The starting design is an 82-residue minibinder that lays its first and third helices against a largely helical face of EspC, an excreted type VII (ESX) virulence factor from Actinomycetes.

Target sequence: MSADLKVSTDDYLKDLKQSYEFAAAGLESLAPRMPTEIDGGIATLIITDMFGALSADASTLTLMLRDTRDNISELISAFEQNEAEAATAFAAIAEQAQS

Starting design: MSEEERYRRAIEIQERSLRIAREMAELIKDPEIRERAEERIEIFEEELEEEKERGPNGPPGPLVAAEAFEAAIITGLIAINN

Computed backbone of the complex, before any changes:
């Protein structure tokens, strides 16, 4: 893989990780906007149930997005480690060529 | 395997939030406000379908998630106050 392709892949993965971080942070920012007490008149039980379902789902989705963010972070680290290992091996070969 | 299942579950959760948003929109009394809420929900439903076609590694990945939930929360707050 050429150096340009490796840089393009690394930039793409970092942008994707950032997208997952923004989504998770966005969901967390919604928590204080959720109503704490609901008086919907006759529809109070229905509206309360719907906001409860949204709250539970938002919490679940936030955790899932952060899990994916972390998986992408591990992929980035593995990609960068492969590049570092290649550079280290090259440097070691160059040092031995002096002897 | 768990990464693909996690992605599919995230899509299902977003679909449920938009369904809840539509149910909340039905409670809005003002028909002009209700129609605008429904138009906004439709935009995100279309964007979620496009996200499903791109898959978990397609940009712009999960950006619809927060917007879908925000639309549902705002629609519900409007329904409470109208």
């Amino acid at each position: 893989m050429s150096a340009d392709l490796k840089v393009s892949t690394d930039d793409y993965l970092k942008d994707l990780k950032q997208s997952y971080e923004f989504a998770a942070a966005g969901l967390e920012s919604l928590a204080p906007r959720m109503p704490t007490e609901i008086d919907g008149g006759i529809a109070t039980l229905i509206i309360t149930d719907m906001f409860g379902a949204l709250s539970a789902d938002a919490s679940t989705l936030t955790l899932m997005l952060r899990d994916t963010r972390d998986n992408i972070s591990e992929l980035i680290s593995a990609f960068e480690q492969n590049e570092a290992e290649a550079a280290t091996a090259f440097a070691a070969i160059a040092e031995q060529a002096q002897s | 395997m768990s990464e693909e299942e996690r992605y599919r579950r995230a899509i299902e959760i977003q679909e449920r939030s938009l369904r809840i948003a539509r149910e909340m929109a039905e409670l809005i009394k003002d028909p002009e406000i209700r129609e605008r809420a429904e138009e906004r929900i439709e935009i995100f439903e279309e964007e979620l379908e496009e996200e499903k076609e791109r898959g978990p590694n397609g940009p712009p990945g999960p950006l619809v998630a927060a917007e879908a939930f925000e639309a549902a929360i705002i629609t519900g707050l409007i329904a409470i106050n109208n």

On binder helix 1, I13, I20, M24 and L27 follow a mostly nonpolar strip running from target L61 to I47, and R16 forms a salt bridge with target D57. On helix 3, F69 nestles among target L27, L54, D57, A58 and L61, while I73, L77 and I80 extend the interface toward target M34, P35 and F51.

All structures and binding effects here are computed, and it would take experiments to confirm them. Each candidate is built from, and compared with, the best design so far, called the template.

## Candidate 1

Q: What does R16E+P62R+I73L do to the starting design?

A: Predicted binding is far weaker, and no reliable pose emerges. Binder R16 pairs with target D57, so glutamate plausibly turns attraction into repulsion. The changes could also disturb P62 against target S19, Y20 and A23, or I73 against target L30 and M34.

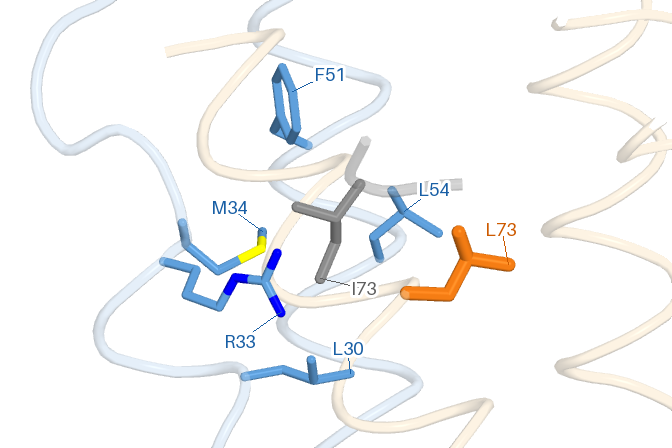
I73L overlaid on the earlier pose, with the old side chain in gray, the new one in orange and target residues, including L30, M34 and L54, in blue. Throughout, dashed lines are the polar contacts of just the one model drawn; only those that persist from model to model count as bonds in the text.

## Candidate 2

Q: How does I13L, on helix 1, fare?

A: It is predicted to bind far better and becomes the template. Leucine meets the same target residues as isoleucine: D57, T60 and L61. Elsewhere, binder L77 gains target F51 and binder P62 loses target S19. The contacts alone hardly explain so large a gain, but leucine branches farther from the backbone, which may suit both the helix and this patch.

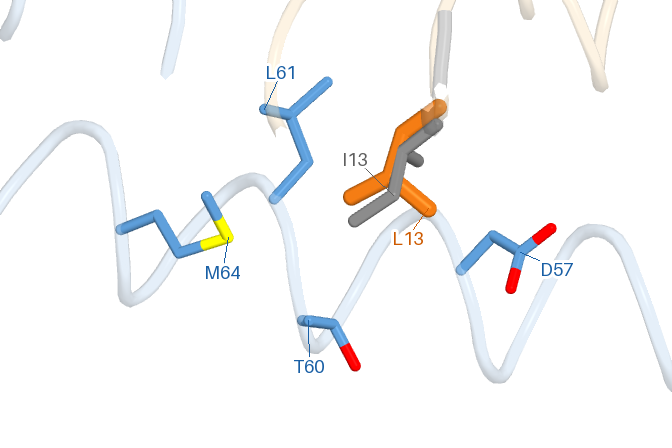
I13L beside target D57, T60, L61 and M64.

## Candidate 3

Q: What happens with S17M+P59V+E70W?

A: Computed binding goes down sharply, leaving the binder without a dependable placement. In the template, E70 rests against target L30 and forms a salt bridge with target R33, which bulky, neutral tryptophan cannot do. Binder S17 only grazes target L54, and P59, in a loop, has no lasting target contact, though either substitution could contribute.

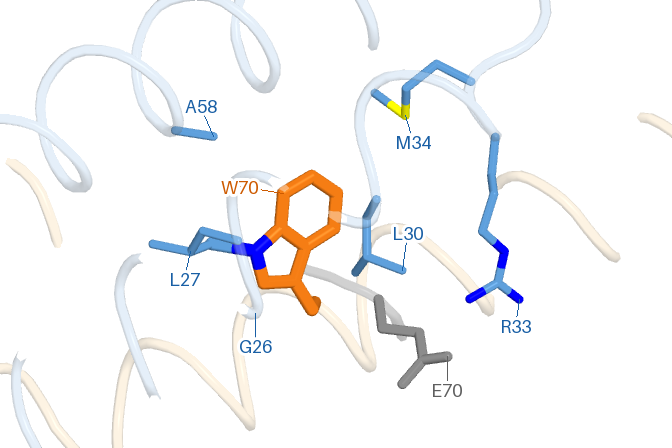
E70W with target L27, L30, R33 and M34.

## Candidate 4

Q: And L13A+M24S+L77F?

A: This set is predicted to be very harmful, and its bound arrangement is uncertain. Alanine shortens the side chain facing target D57, T60 and L61, while serine puts a small polar group where methionine covers target M50 and F51. Lost nonpolar contact is a likely cause, although phenylalanine may also fit poorly in leucine's place by target P35 and F51.

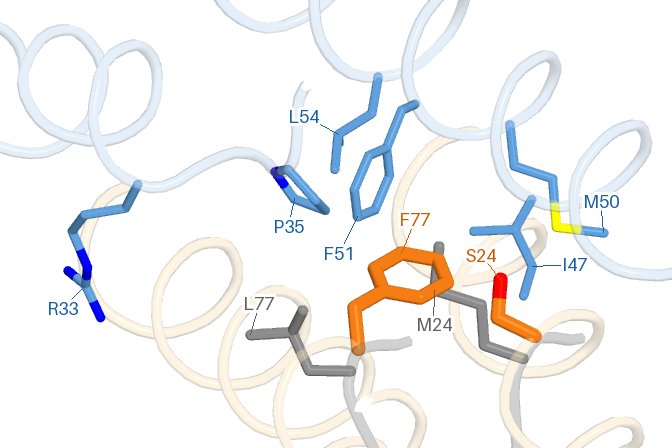
L77F and M24S among target P35, M50, F51 and L54.

## Candidate 5

Q: What is the effect of L27E on binder helix 1?

A: The binder is much less likely to bind, by the model. Glutamate still touches target I47, but a charge against that nonpolar side chain probably costs favorable contact with water. Binder R6 gains a salt bridge to target D67 and binder L63 reaches target Y20, while binder E3, R6 and L13 lose their links to target N71, M64 and T60, respectively.

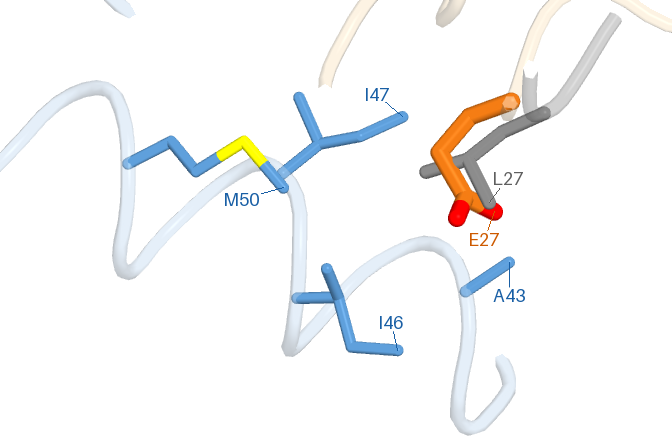
Binder L27E near target A43, I46, I47 and M50.

## Candidate 6

Q: How does L13N+E23I+F69L compare with the template?

A: It is predicted to bind far worse, with no trustworthy pose. Polar asparagine seems a poor substitute for leucine beside target L61. Binder E23 only brushes target M50, whereas F69 fills the site around target L54 and A58, but this candidate cannot separate their effects.

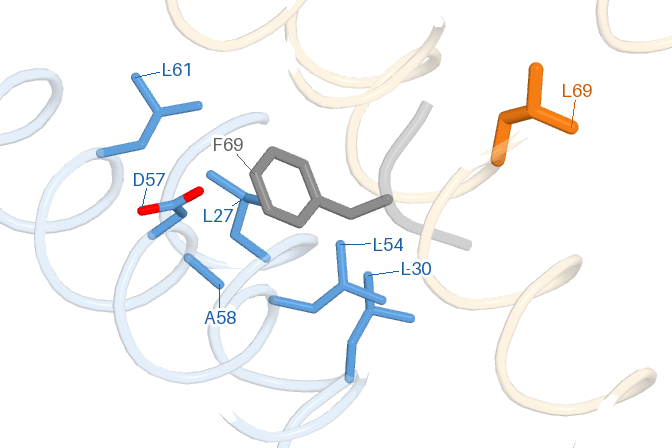
F69L overlaid on the earlier pose, with target L27, L54, A58 and L61.

## Candidate 7

Q: What comes of L13R+Q14Y+I80L?

A: Predicted binding is much weaker, and the model cannot place the binder with confidence. Arginine brings length and charge to a spot that appears to favor leucine, even with target D57 nearby. Replacing Q14, which skims target L61, or I80, which lies against target I38, I47 and F51, may add to the loss.

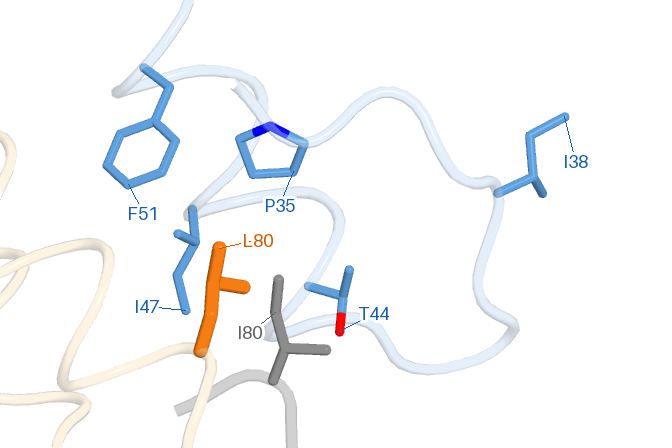
I80L beside target P35, I38, I47 and F51.

## Candidate 8

Q: Where does L13Y+E70P+A72L lead?

A: Computed binding drops steeply, and no clear pose remains. Proline removes the salt bridge to target R33 and probably disrupts helix 3, since it cannot donate a backbone hydrogen bond. Tyrosine near target L61 and leucine in alanine's place against target L54 could both cause crowding.

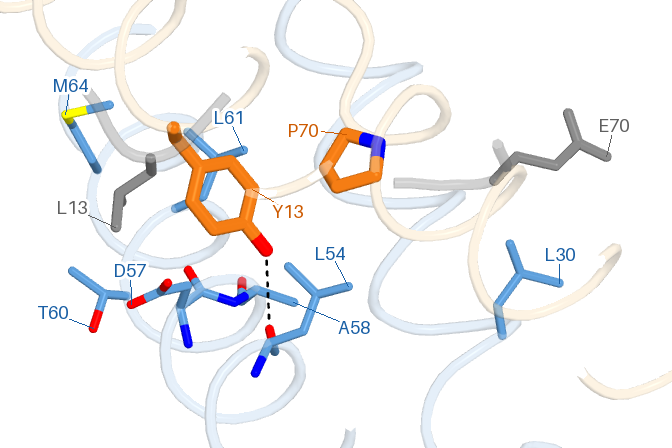
L13Y and E70P with target L30, D57, T60 and L61.

## Candidate 9

Q: What about R6L+A10Q+F69L?

A: The combination is predicted to be helpful and becomes the template. Binder position 6 gives up its contact with target M64, and Q10 only grazes M64, much as alanine did. L69 keeps phenylalanine's target partners: L27, L54, D57, A58 and L61.

The pose also shifts. Binder L63 gains target Y20, E70 gains target L27, and A65 trades target L27 for L61, while the E3 hydrogen bond to target N71 and the L13 contact with target T60 disappear. The smaller leucine may let helix 3 settle differently, but no substitution earns the credit alone. Since F69L also appears in candidate 6, its companions there look more responsible for that loss.

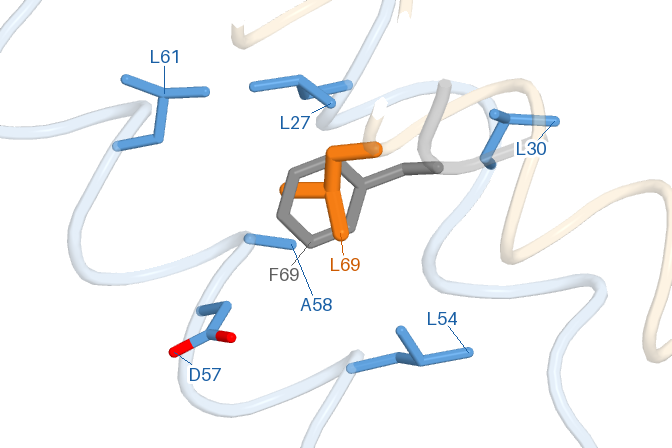
F69L among target L27, L54, D57, A58 and L61.

## Candidate 10

Q: What does G76I do on helix 3?

A: It is predicted to be strongly harmful, with no convincing complex. Binder G76 lies just within reach of target F51. Having no side chain there may be what lets the helix approach closely, and isoleucine would prop the surfaces apart.

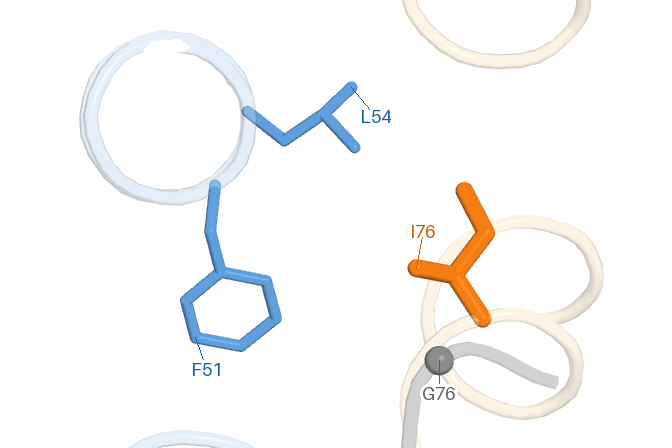
G76I facing target F51 and L54.

## Candidate 11

Q: How does I80V, near the end of helix 3, fare?

A: It is predicted to be harmless but brings no gain, so the template keeps I80. Isoleucine touches target P35 and F51, whereas valine touches target I38, I47 and F51. This nonpolar patch seems to accommodate either branched side chain.

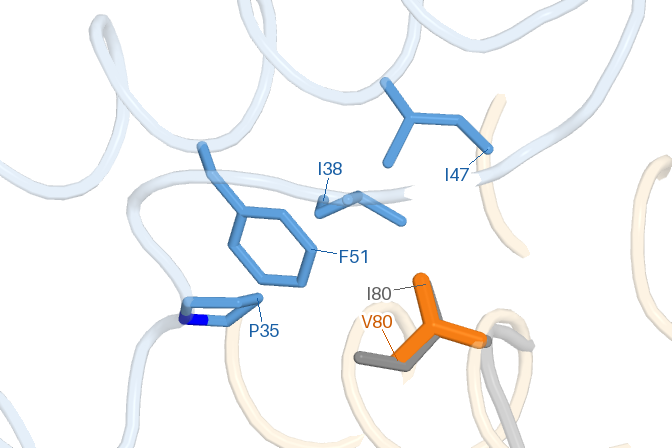
I80V with target P35, I38, I47 and F51.

## Candidate 12

Q: And L63V, at the other end of that helix?

A: Computed binding is essentially unchanged, and L63 stays. Valine keeps target S19 and Y20 and adds A23. Binder P60 and P62 also reach target Y20, and E70 forms a hydrogen bond to the backbone of target L27. Added contacts do not necessarily mean stronger predicted binding.

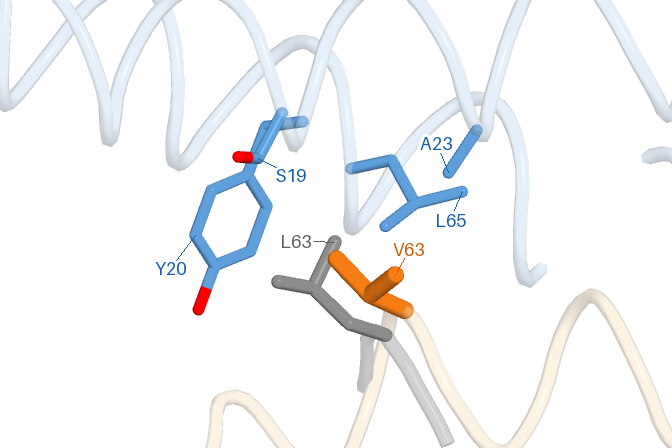
L63V near target S19, Y20, A23 and L65.

## Candidate 13

Q: What follows from I20T+E23D+A72E?

A: This candidate is predicted to bind much worse. Binder T20 retains target M50 and L54, and D23 retains M50, but E72 scarcely reaches L54, alanine's former partner. Binder L69 also loses target L54, although M24 gains it and L13 regains target T60. Added polarity and charge probably suit this greasy part of the target poorly, even where contacts survive.

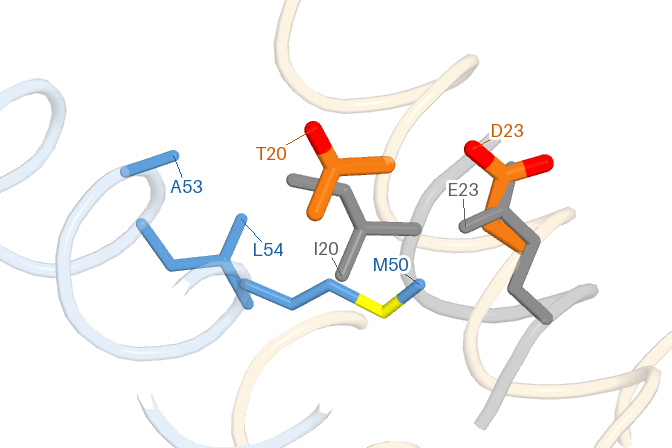
I20T and E23D beside target M50, A53 and L54.

## Candidate 14

Q: What is the effect of A65I on helix 3?

A: By the model, binding becomes far less likely, and the pose is unresolved. The template's A65 sets its methyl group against target L61. Isoleucine is also nonpolar, so its size and branching are the likelier problems.

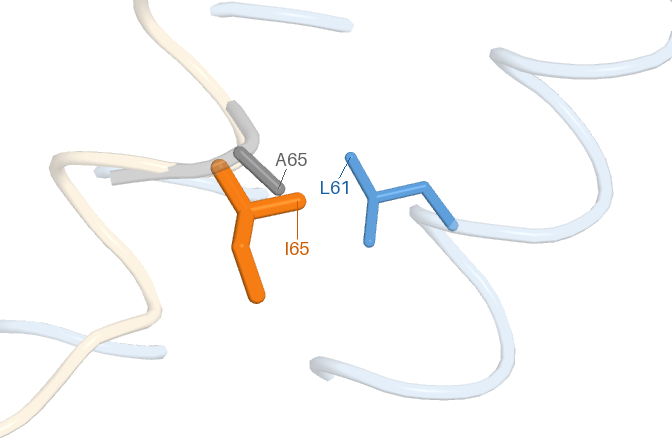
A65I next to target L61.

## Candidate 15

Q: How does M1Q+L6M+L13R turn out?

A: Predicted binding is far weaker, with no settled placement. Neither binder M1 nor L6 has a steady target contact, while L13 lies against target D57 and L61. Suspicion therefore falls on the arginine, as in candidate 7, though neither candidate isolates it.

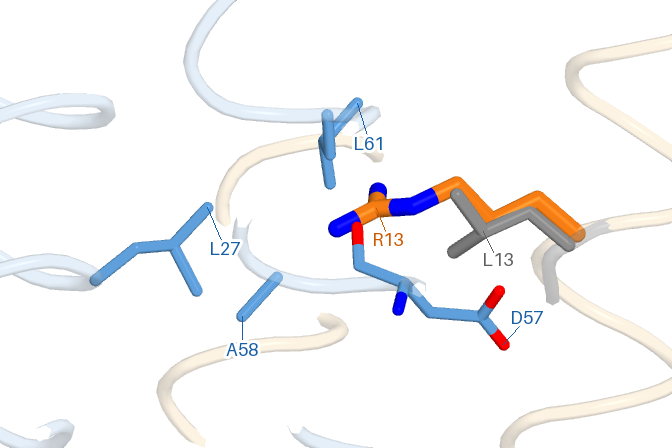
L13R overlaid on the earlier pose, with target L27, D57, A58 and L61.

## Candidate 16

Q: What happens with A65R+L69V+A72Y?

A: Computed binding falls a long way, and the model finds no reliable fit. Arginine and tyrosine replace alanines that sit against target L61 and L54, probably overfilling those spaces. Valine may also be too short to span leucine's site between target L27, L54 and L61.

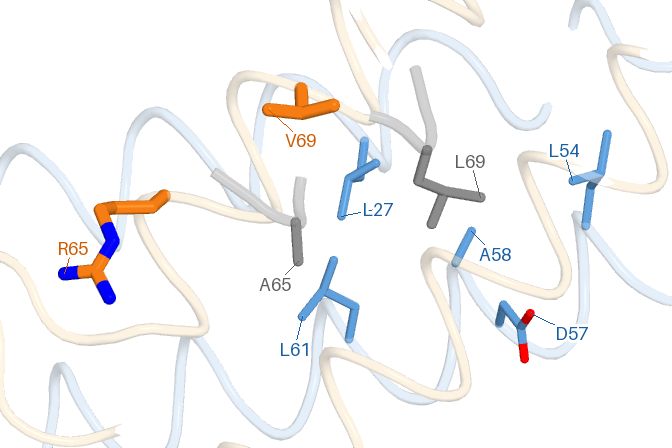
L69V and A65R overlaid on the earlier pose, with target L27, L54, A58 and L61.

## The best design

Candidate 9 ranks highest, carrying R6L+A10Q+I13L+F69L. It is predicted to bind far better than the starting design, and its interface is modelled with confidence.

Final sequence: MSEEELYRRQIELQERSLRIAREMAELIKDPEIRERAEERIEIFEEELEEEKERGPNGPPGPLVAAEALEAAIITGLIAINN

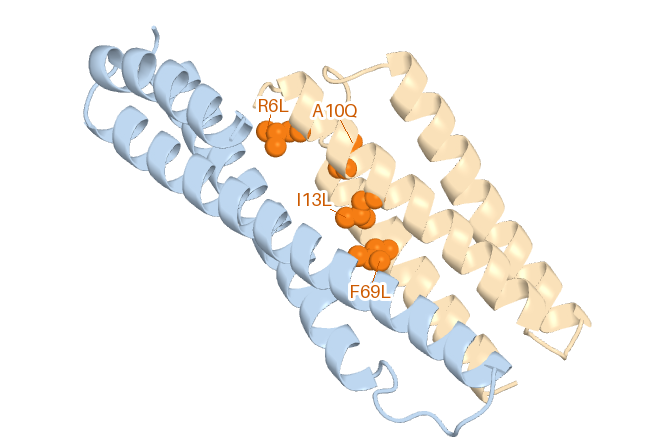
The whole final complex, with the target in pale blue, the binder in pale orange and side chains that differ from the start as orange spheres.

## What EspC wants from a binder

The predictions favor two helices presenting a closely fitted, mostly nonpolar face. On helix 1, the clearest preferences are leucine over isoleucine at position 13, against target D57 and L61, and leucine over glutamate at position 27, against target I47. Between them, binder I20 and M24 cover target M50, F51 and L54, and R16 pairs with target D57, though these positions change only in combinations.

On helix 3, the best design seats L69 among target L27, L54 and L61, with nonpolar I73 and L77 continuing along target L30, M34 and F51. Binder E70 lies against target L27 and L30. Small residues appear to matter as much as large ones: the predictions favor alanine at 65, glycine at 76 and, less directly, alanine at 72. Positions 63 and 80 each accept valine without a predicted gain.

The predictions argue against polar or charged groups on the nonpolar patches, bulk at the small positions, proline within helix 3 and a negative charge opposite target D57.